User: How can a small protein grip a site made largely of exposed strand edges, where backbone groups need hydrogen-bond partners and greasy side chains lie among charged ones? The target is the chemotaxis protein CheX from Verrucomicrobiae.

Target sequence: MIDDLEELVKAAVGEVFSTMLAQQIEPEPPNSPVVNGDATIAGSVGFIGNLTGIVYLYLPQGFAVRLTEKLLGISPQSVESEELVNDSVGELTNMVVGHLKSRLSDRGRSCVMTIPSIVRGTNFCIEPVSSTIRRLLTFRSHEHQVVVEILMRPDTSS

Starting minibinder: DDDDDKEVKKYDLPNGFEAEVTKDKDDDKIKITIRKKDDDDDDDDDDDDELEIIYRGGLPELSELEVKISFNGIRLPEGLLLSLFFNQ

Predicted complex (target, then binder):
């Protein structure tokens, strides 16, 4: 079990948003409610190996369009396809999980990352089944809530 | 007439929803779209809730960790994903 996993996630999100997007973002207090009625897009990247799990990065869809423009360095309102937004959200999720993987490797927990998957829609939830560990962190960037959900297999190594 | 590089299957879901599952044989991409079934009175414009899931990299990733996805209170059936992958 990684004792400081939440701090690693906060650092990864902060660094990716700062360095790749030049976008302000801060963690929210632990009990901040998650809004799930708005149009949302989530990038999903798994990590498999000594520690196995999945990271979901949830963004409001409109915010994801703005972040796509920043990531690609293109003009406002020039994003014309959902596929471009999907690809960018996947890449952002890759960056966040890549930071996490590097820190886990430093702690002797090697793993490989999966190719990103995408979920988009309204009124959906992704939840663990009973044997799965869940960590859920929320962040605020101006009016936008960003959510990171980590689902992990329980650590059974001895 | 053309080579069919995609498999498409549709599944009925509760509350008038339908899942459409598309498997692209060339790149292991699987797309699941859930939307309200069409009706005759044309009230299914931009108001309807939809869910779209795009998996890349294939089935083993889905089997490594048990998760559940719910949409509009409807749990996606585990058999939906398995039947697509194994009922080729």

Model: The starting design pairs backbone to backbone with it. One binder strand, around Ile53, follows target Ile118 to Thr122; another, around Ile69, follows target Asn123 to Glu127. All structures and binding effects here are computed, not measured, and may be mistaken. Each design is compared with the reference, the best so far, initially this one.

User: What does Asp49Leu + Arg56Lys do to the binder?

Model: Predicted binding is far weaker, and no reliable pose emerges. Asp49 originally hydrogen-bonds to target Thr122 and Asn123, while Arg56 forms salt bridges with target Glu83 and Asp87. Leucine cannot hydrogen-bond through its side chain and lysine is shorter than arginine, but neither change is isolated.

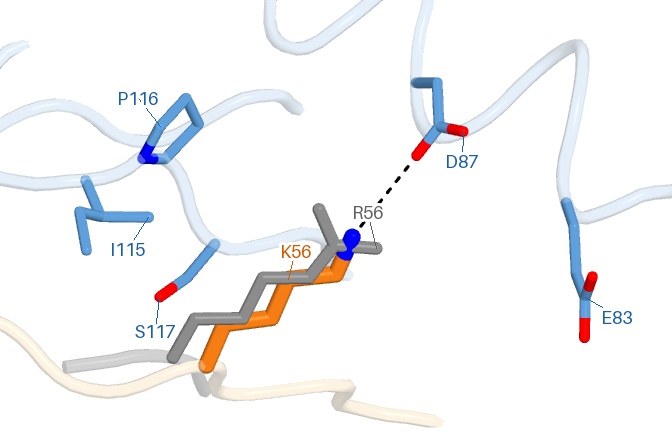
Arg56Lys near target Glu83, Asp87 and Ile115, with the old side chain gray, the new one orange and target residues blue. In every panel, a dashed line is a polar contact in that particular model; the text follows the consensus of the predictions, so the two can differ.

User: And Leu51His + Glu66Thr?

Model: This ranks far lower, with no dependable model of the complex. In the reference, Leu51 rests on target Phe124 and Glu66 on target Val129. Polar histidine may suit that greasy phenylalanine poorly, though threonine could also contribute.

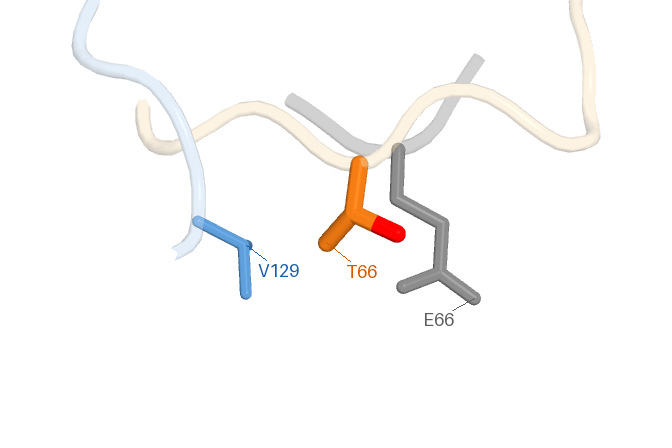
Glu66Thr beside target Val129.

User: What about Asp49Leu + Arg56Trp + Gly57Tyr?

Model: Predicted affinity falls. Trp56 lies against target Ile115 and Pro116 but gives up arginine's salt bridges. Leu49 loses aspartate's hydrogen bonds, and Tyr57 finds no lasting partner, so the added bulk apparently fails to repay the lost polar contacts.

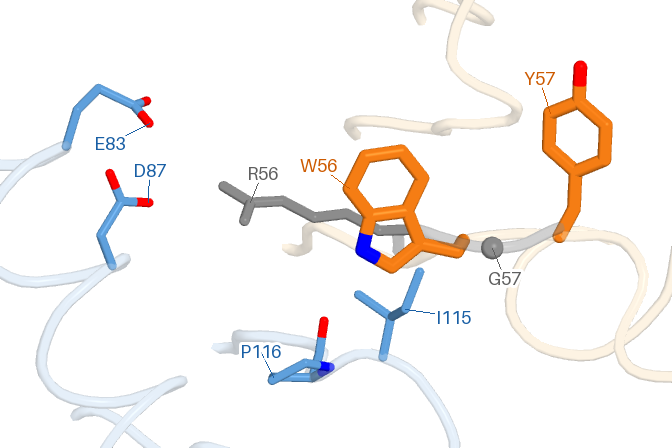
Arg56Trp + Gly57Tyr near target Glu83, Asp87, Ile115 and Pro116.

User: How does Asp47Glu + Arg56Tyr + Lys68Val fare?

Model: It ranks higher and becomes the reference. Tyr56 only brushes the target around Asp87 and Pro116, and residue 47 stays out of contact. Val68 loses lysine's salt bridge to target Glu127 but keeps the backbone hydrogen bond, while binder Phe71 gains contact with target Phe124. Valine's preference for strands may help; the original salt bridges at 56 and 68 appear dispensable.

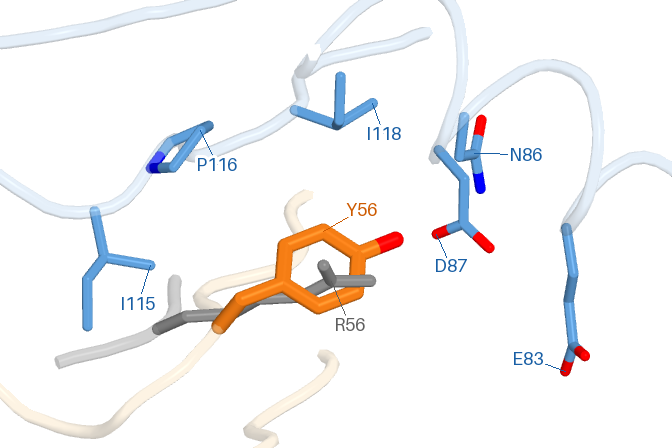
Arg56Tyr among target Asn86, Asp87, Pro116 and Ile118.

User: What happens with Leu51Met + Leu65Val?

Model: Predicted binding is about the same, so the reference stays. Met51 keeps target Phe124 and adds Val119. Val65 trades target Thr52 and Gly53 for Leu151, still touching target Ile54. Both remain hydrophobic, which may explain the tolerance.

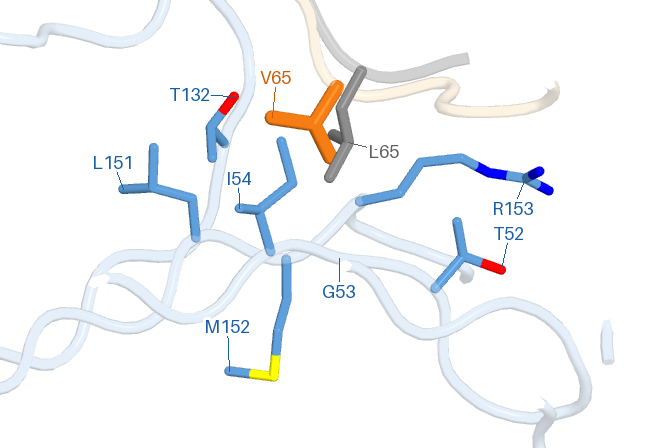
Leu65Val near target Gly53, Ile54, Leu151 and Met152.

User: And Asp49Asn + Tyr56Pro?

Model: The ranking hardly moves, and neither is kept. Asn49 loses the hydrogen bond to target Thr122, while Pro56 replaces tyrosine's light contacts with packing against target Pro116. An aromatic ring at 56 seems optional here.

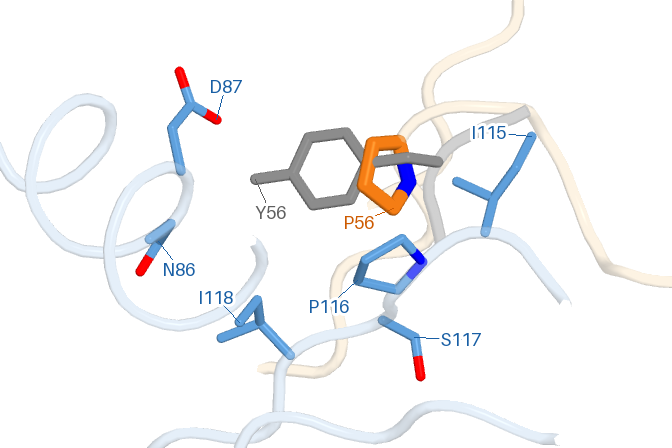
Tyr56Pro near target Asp87, Pro116 and Ile118.

User: What of Ser70Phe + Asn72Thr?

Model: The calculation strongly disfavors it and finds no convincing pose. Ser70 pairs with the backbone of target Cys125 in the reference, and Asn72 grazes target Asn123. A bulky ring might disturb that pairing, but threonine's share is unknown.

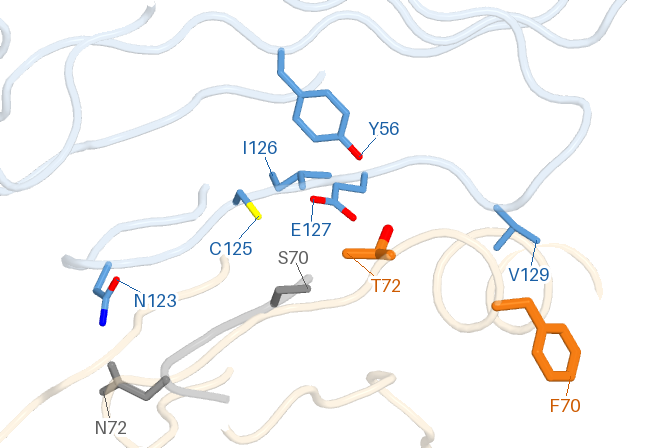
Ser70Phe + Asn72Thr laid onto the earlier pose, near target Asn123, Cys125 and Glu127.

User: How about Leu51Asp + Leu65Phe?

Model: Predicted affinity falls sharply. Asp51 abandons target Phe124 for a hydrogen bond to Thr122, whereas Phe65 keeps leucine's contacts and adds target Thr132 and Leu151. Putting a charge at hydrophobic position 51 is the likelier cause, though the ring could also fit badly.

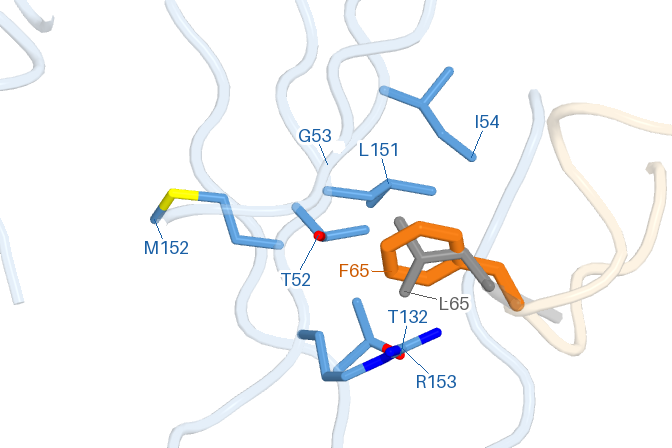
Leu65Phe near target Ile54, Thr132 and Leu151.

User: What follows from Lys29Met + Glu64Ile?

Model: Predicted affinity is essentially unchanged, and the reference stands. Met29 loses a salt bridge to target Glu83. Ile64 keeps the backbone hydrogen bond to target Arg153 and adds packing against target Ile48, Gly53 and Ile54. Gain and loss may cancel.

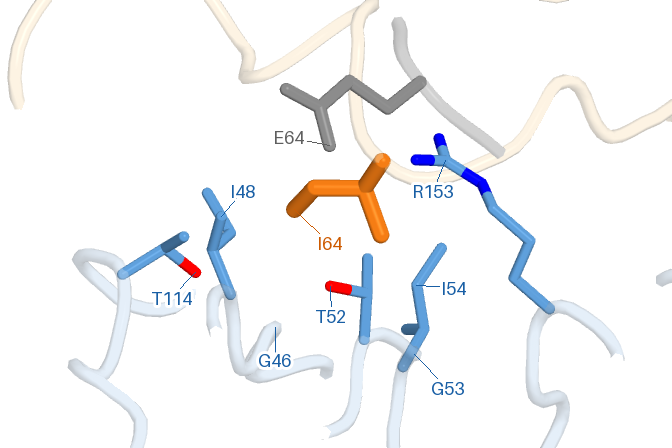
Glu64Ile near target Ile48, Gly53, Ile54 and Arg153.

User: And Glu52Thr + Ser70Ile?

Model: Predicted binding is stronger, making this the reference. Thr52 retains backbone pairing and packing with target Arg120, shedding a salt bridge to it but also a likely repulsion from target Glu82. Ile70 keeps its backbone bond and now packs against target Cys125 and Glu127. Both are beta-branched, which plausibly steadies the strands. Binder Tyr56 also gains a hydrogen bond to target Asp87.

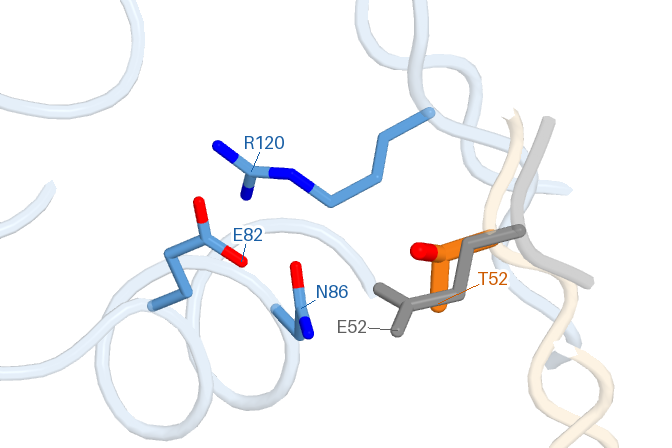
Glu52Thr near target Glu82, Asn86 and Arg120.

User: What does Tyr55Phe + Val67Asn + Phe71Tyr do?

Model: It ranks lower. Residues 55 and 71 still touch target Ser117 and Phe124, respectively. Asn67 hydrogen-bonds to target Tyr56, but puts a polar amide where valine met target Ile126, a possible cost. Binder Glu50 and Asn72 also lose hydrogen bonds to the target.

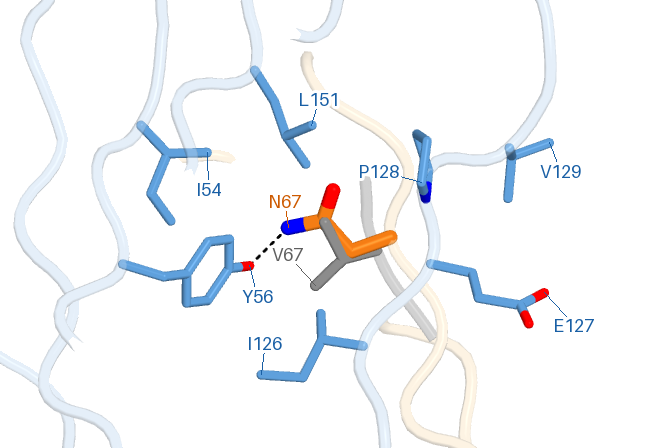
Val67Asn near target Tyr56, Ile126 and Leu151.

User: How does Leu62Pro + Glu64Arg compare?

Model: The calculation favors it, and it becomes the reference. Arg64 exchanges glutamate's salt bridge with target Arg153 for packing against target Ile54, while binder Ser63 gains a backbone hydrogen bond to that arginine. Like leucine, Pro62 makes no lasting target contact, but it may stiffen the loop.

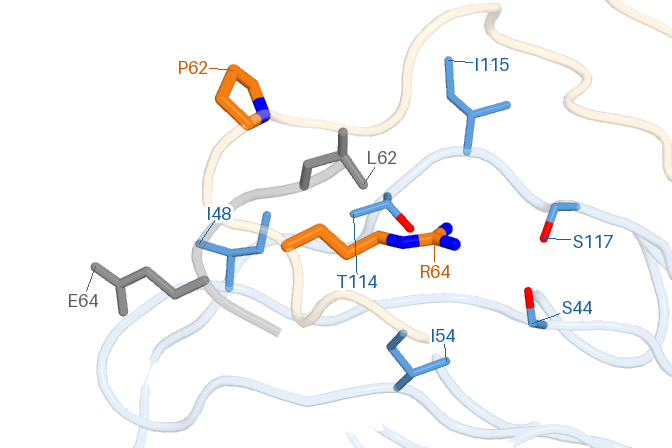
Leu62Pro + Glu64Arg near target Ile48 and Ile54, with the old binder laid onto the new pose.

User: What about Leu51Met + Ile53Thr?

Model: Predicted binding is weaker. Met51 slips off target Val119 and Phe124, and Thr53 loses isoleucine's packing against Val119, though its backbone bonds to target Arg120. Methionine is tolerated in an earlier design, so suspicion falls more on the smaller, polar threonine.

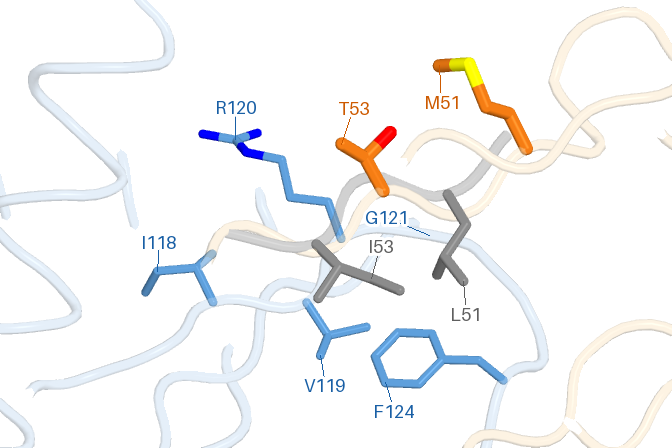
Leu51Met + Ile53Thr near target Val119, Arg120 and Phe124.

User: And Val67Trp + Val68Ala?

Model: This ranks much lower. Trp67 keeps target Ile126, loses Glu127 and reaches target Ile54 and Leu151; Ala68 preserves the backbone bond to Glu127. Further away, binder Glu50 and Thr52 lose contacts. Tryptophan's bulk may shift the binder, or alanine may loosen the strand.

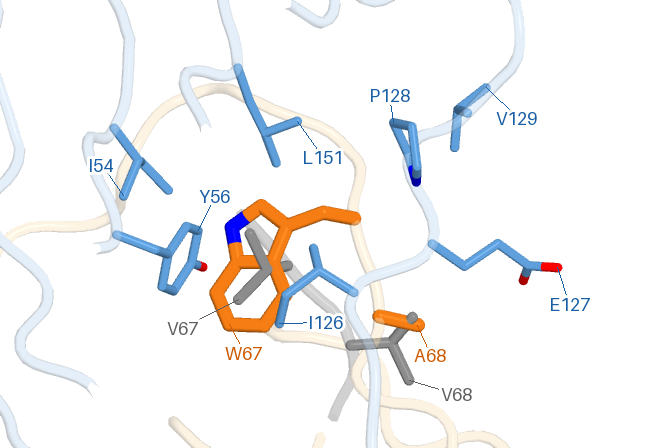
Val67Trp + Val68Ala near target Ile54, Ile126, Glu127 and Leu151.

User: What comes of Ser63Met + Arg64Glu + Val67Gln?

Model: Predicted affinity drops. Met63 swaps the backbone bond to target Arg153 for packing around target Ile48, and Glu64 leaves target Ile54 to restore the Arg153 salt bridge. Gln67 hydrogen-bonds to target Tyr56 but, like asparagine, brings an amide against target Ile126. That may be a shared liability, though neither design isolates it.

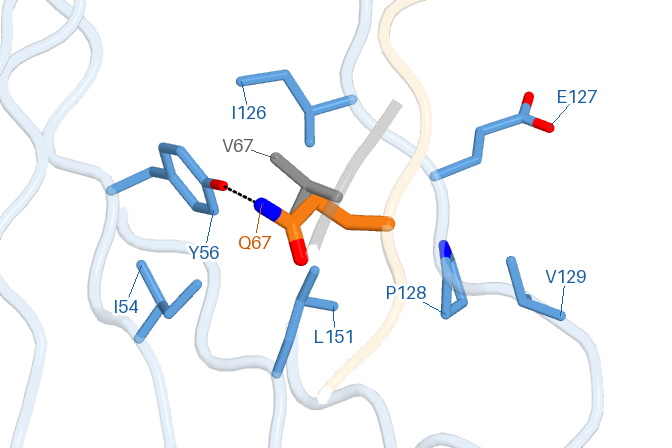
Val67Gln near target Tyr56, Ile126 and Leu151.

User: And Leu65Ser + Asn72Leu?

Model: The calculation disfavors it. Ser65 loses leucine's packing against target Gly53, Ile54, Thr132 and Leu151, merely grazing Val129. Leu72 keeps the backbone bond to target Asn123 but replaces the side-chain hydrogen bond with packing. Vacating the hydrophobic patch probably matters most.

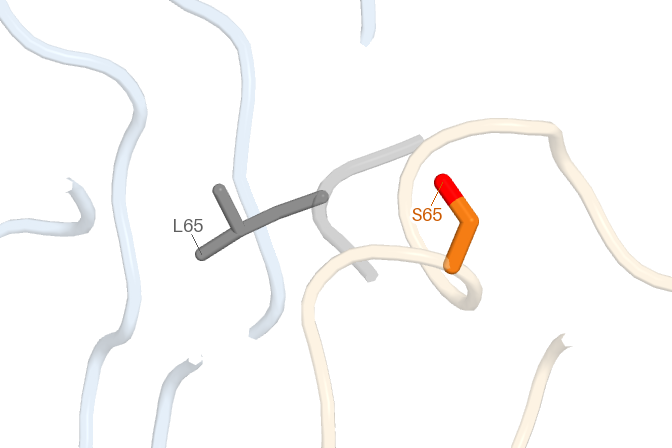
Leu65Ser, with the old binder laid onto the new pose and no target residue near enough to draw.

User: Which design is best overall, and what does this target want?

Model: The best carries Asp47Glu + Glu52Thr + Arg56Tyr + Leu62Pro + Glu64Arg + Lys68Val + Ser70Ile. It ranks far above the start, with a confidently modelled interface.

Final sequence: DDDDDKEVKKYDLPNGFEAEVTKDKDDDKIKITIRKKDDDDDDDDDEDDELTIIYYGGLPEPSRLEVVIIFNGIRLPEGLLLSLFFNQ

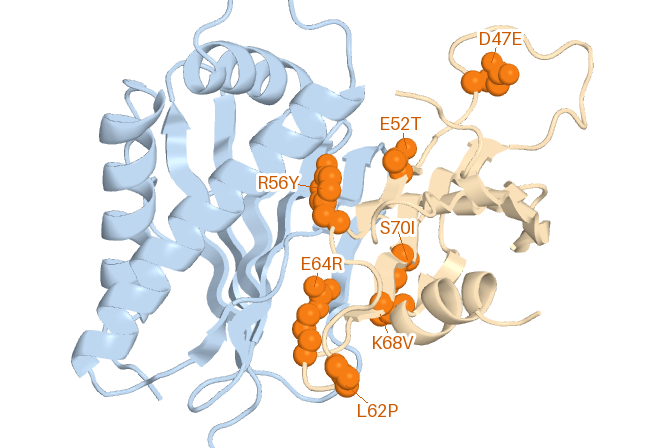
The final complex, with the target pale blue, the binder pale orange and side chains that differ from the start as orange spheres.

The predictions favor backbone pairing along both target edges, with beta-branched residues at binder positions 52, 68 and 70. They favor moderately sized hydrophobic side chains at 51, 53 and 67, against target Val119, Phe124 and Ile126, and leucine or valine at 65, by target Ile54 and Leu151. The best design also holds target Asp87 with Tyr56 and target Asn123 with Asp49 and Asn72, and has Pro62 and Arg64 in its loop.

Because substitutions come in groups, individual preferences remain inferences. Still, the predictions argue against polar residues at 51, 53, 65 or 67, against large rings at 65, 67 or 70, and against preserving salt bridges at the expense of packing and strand pairing.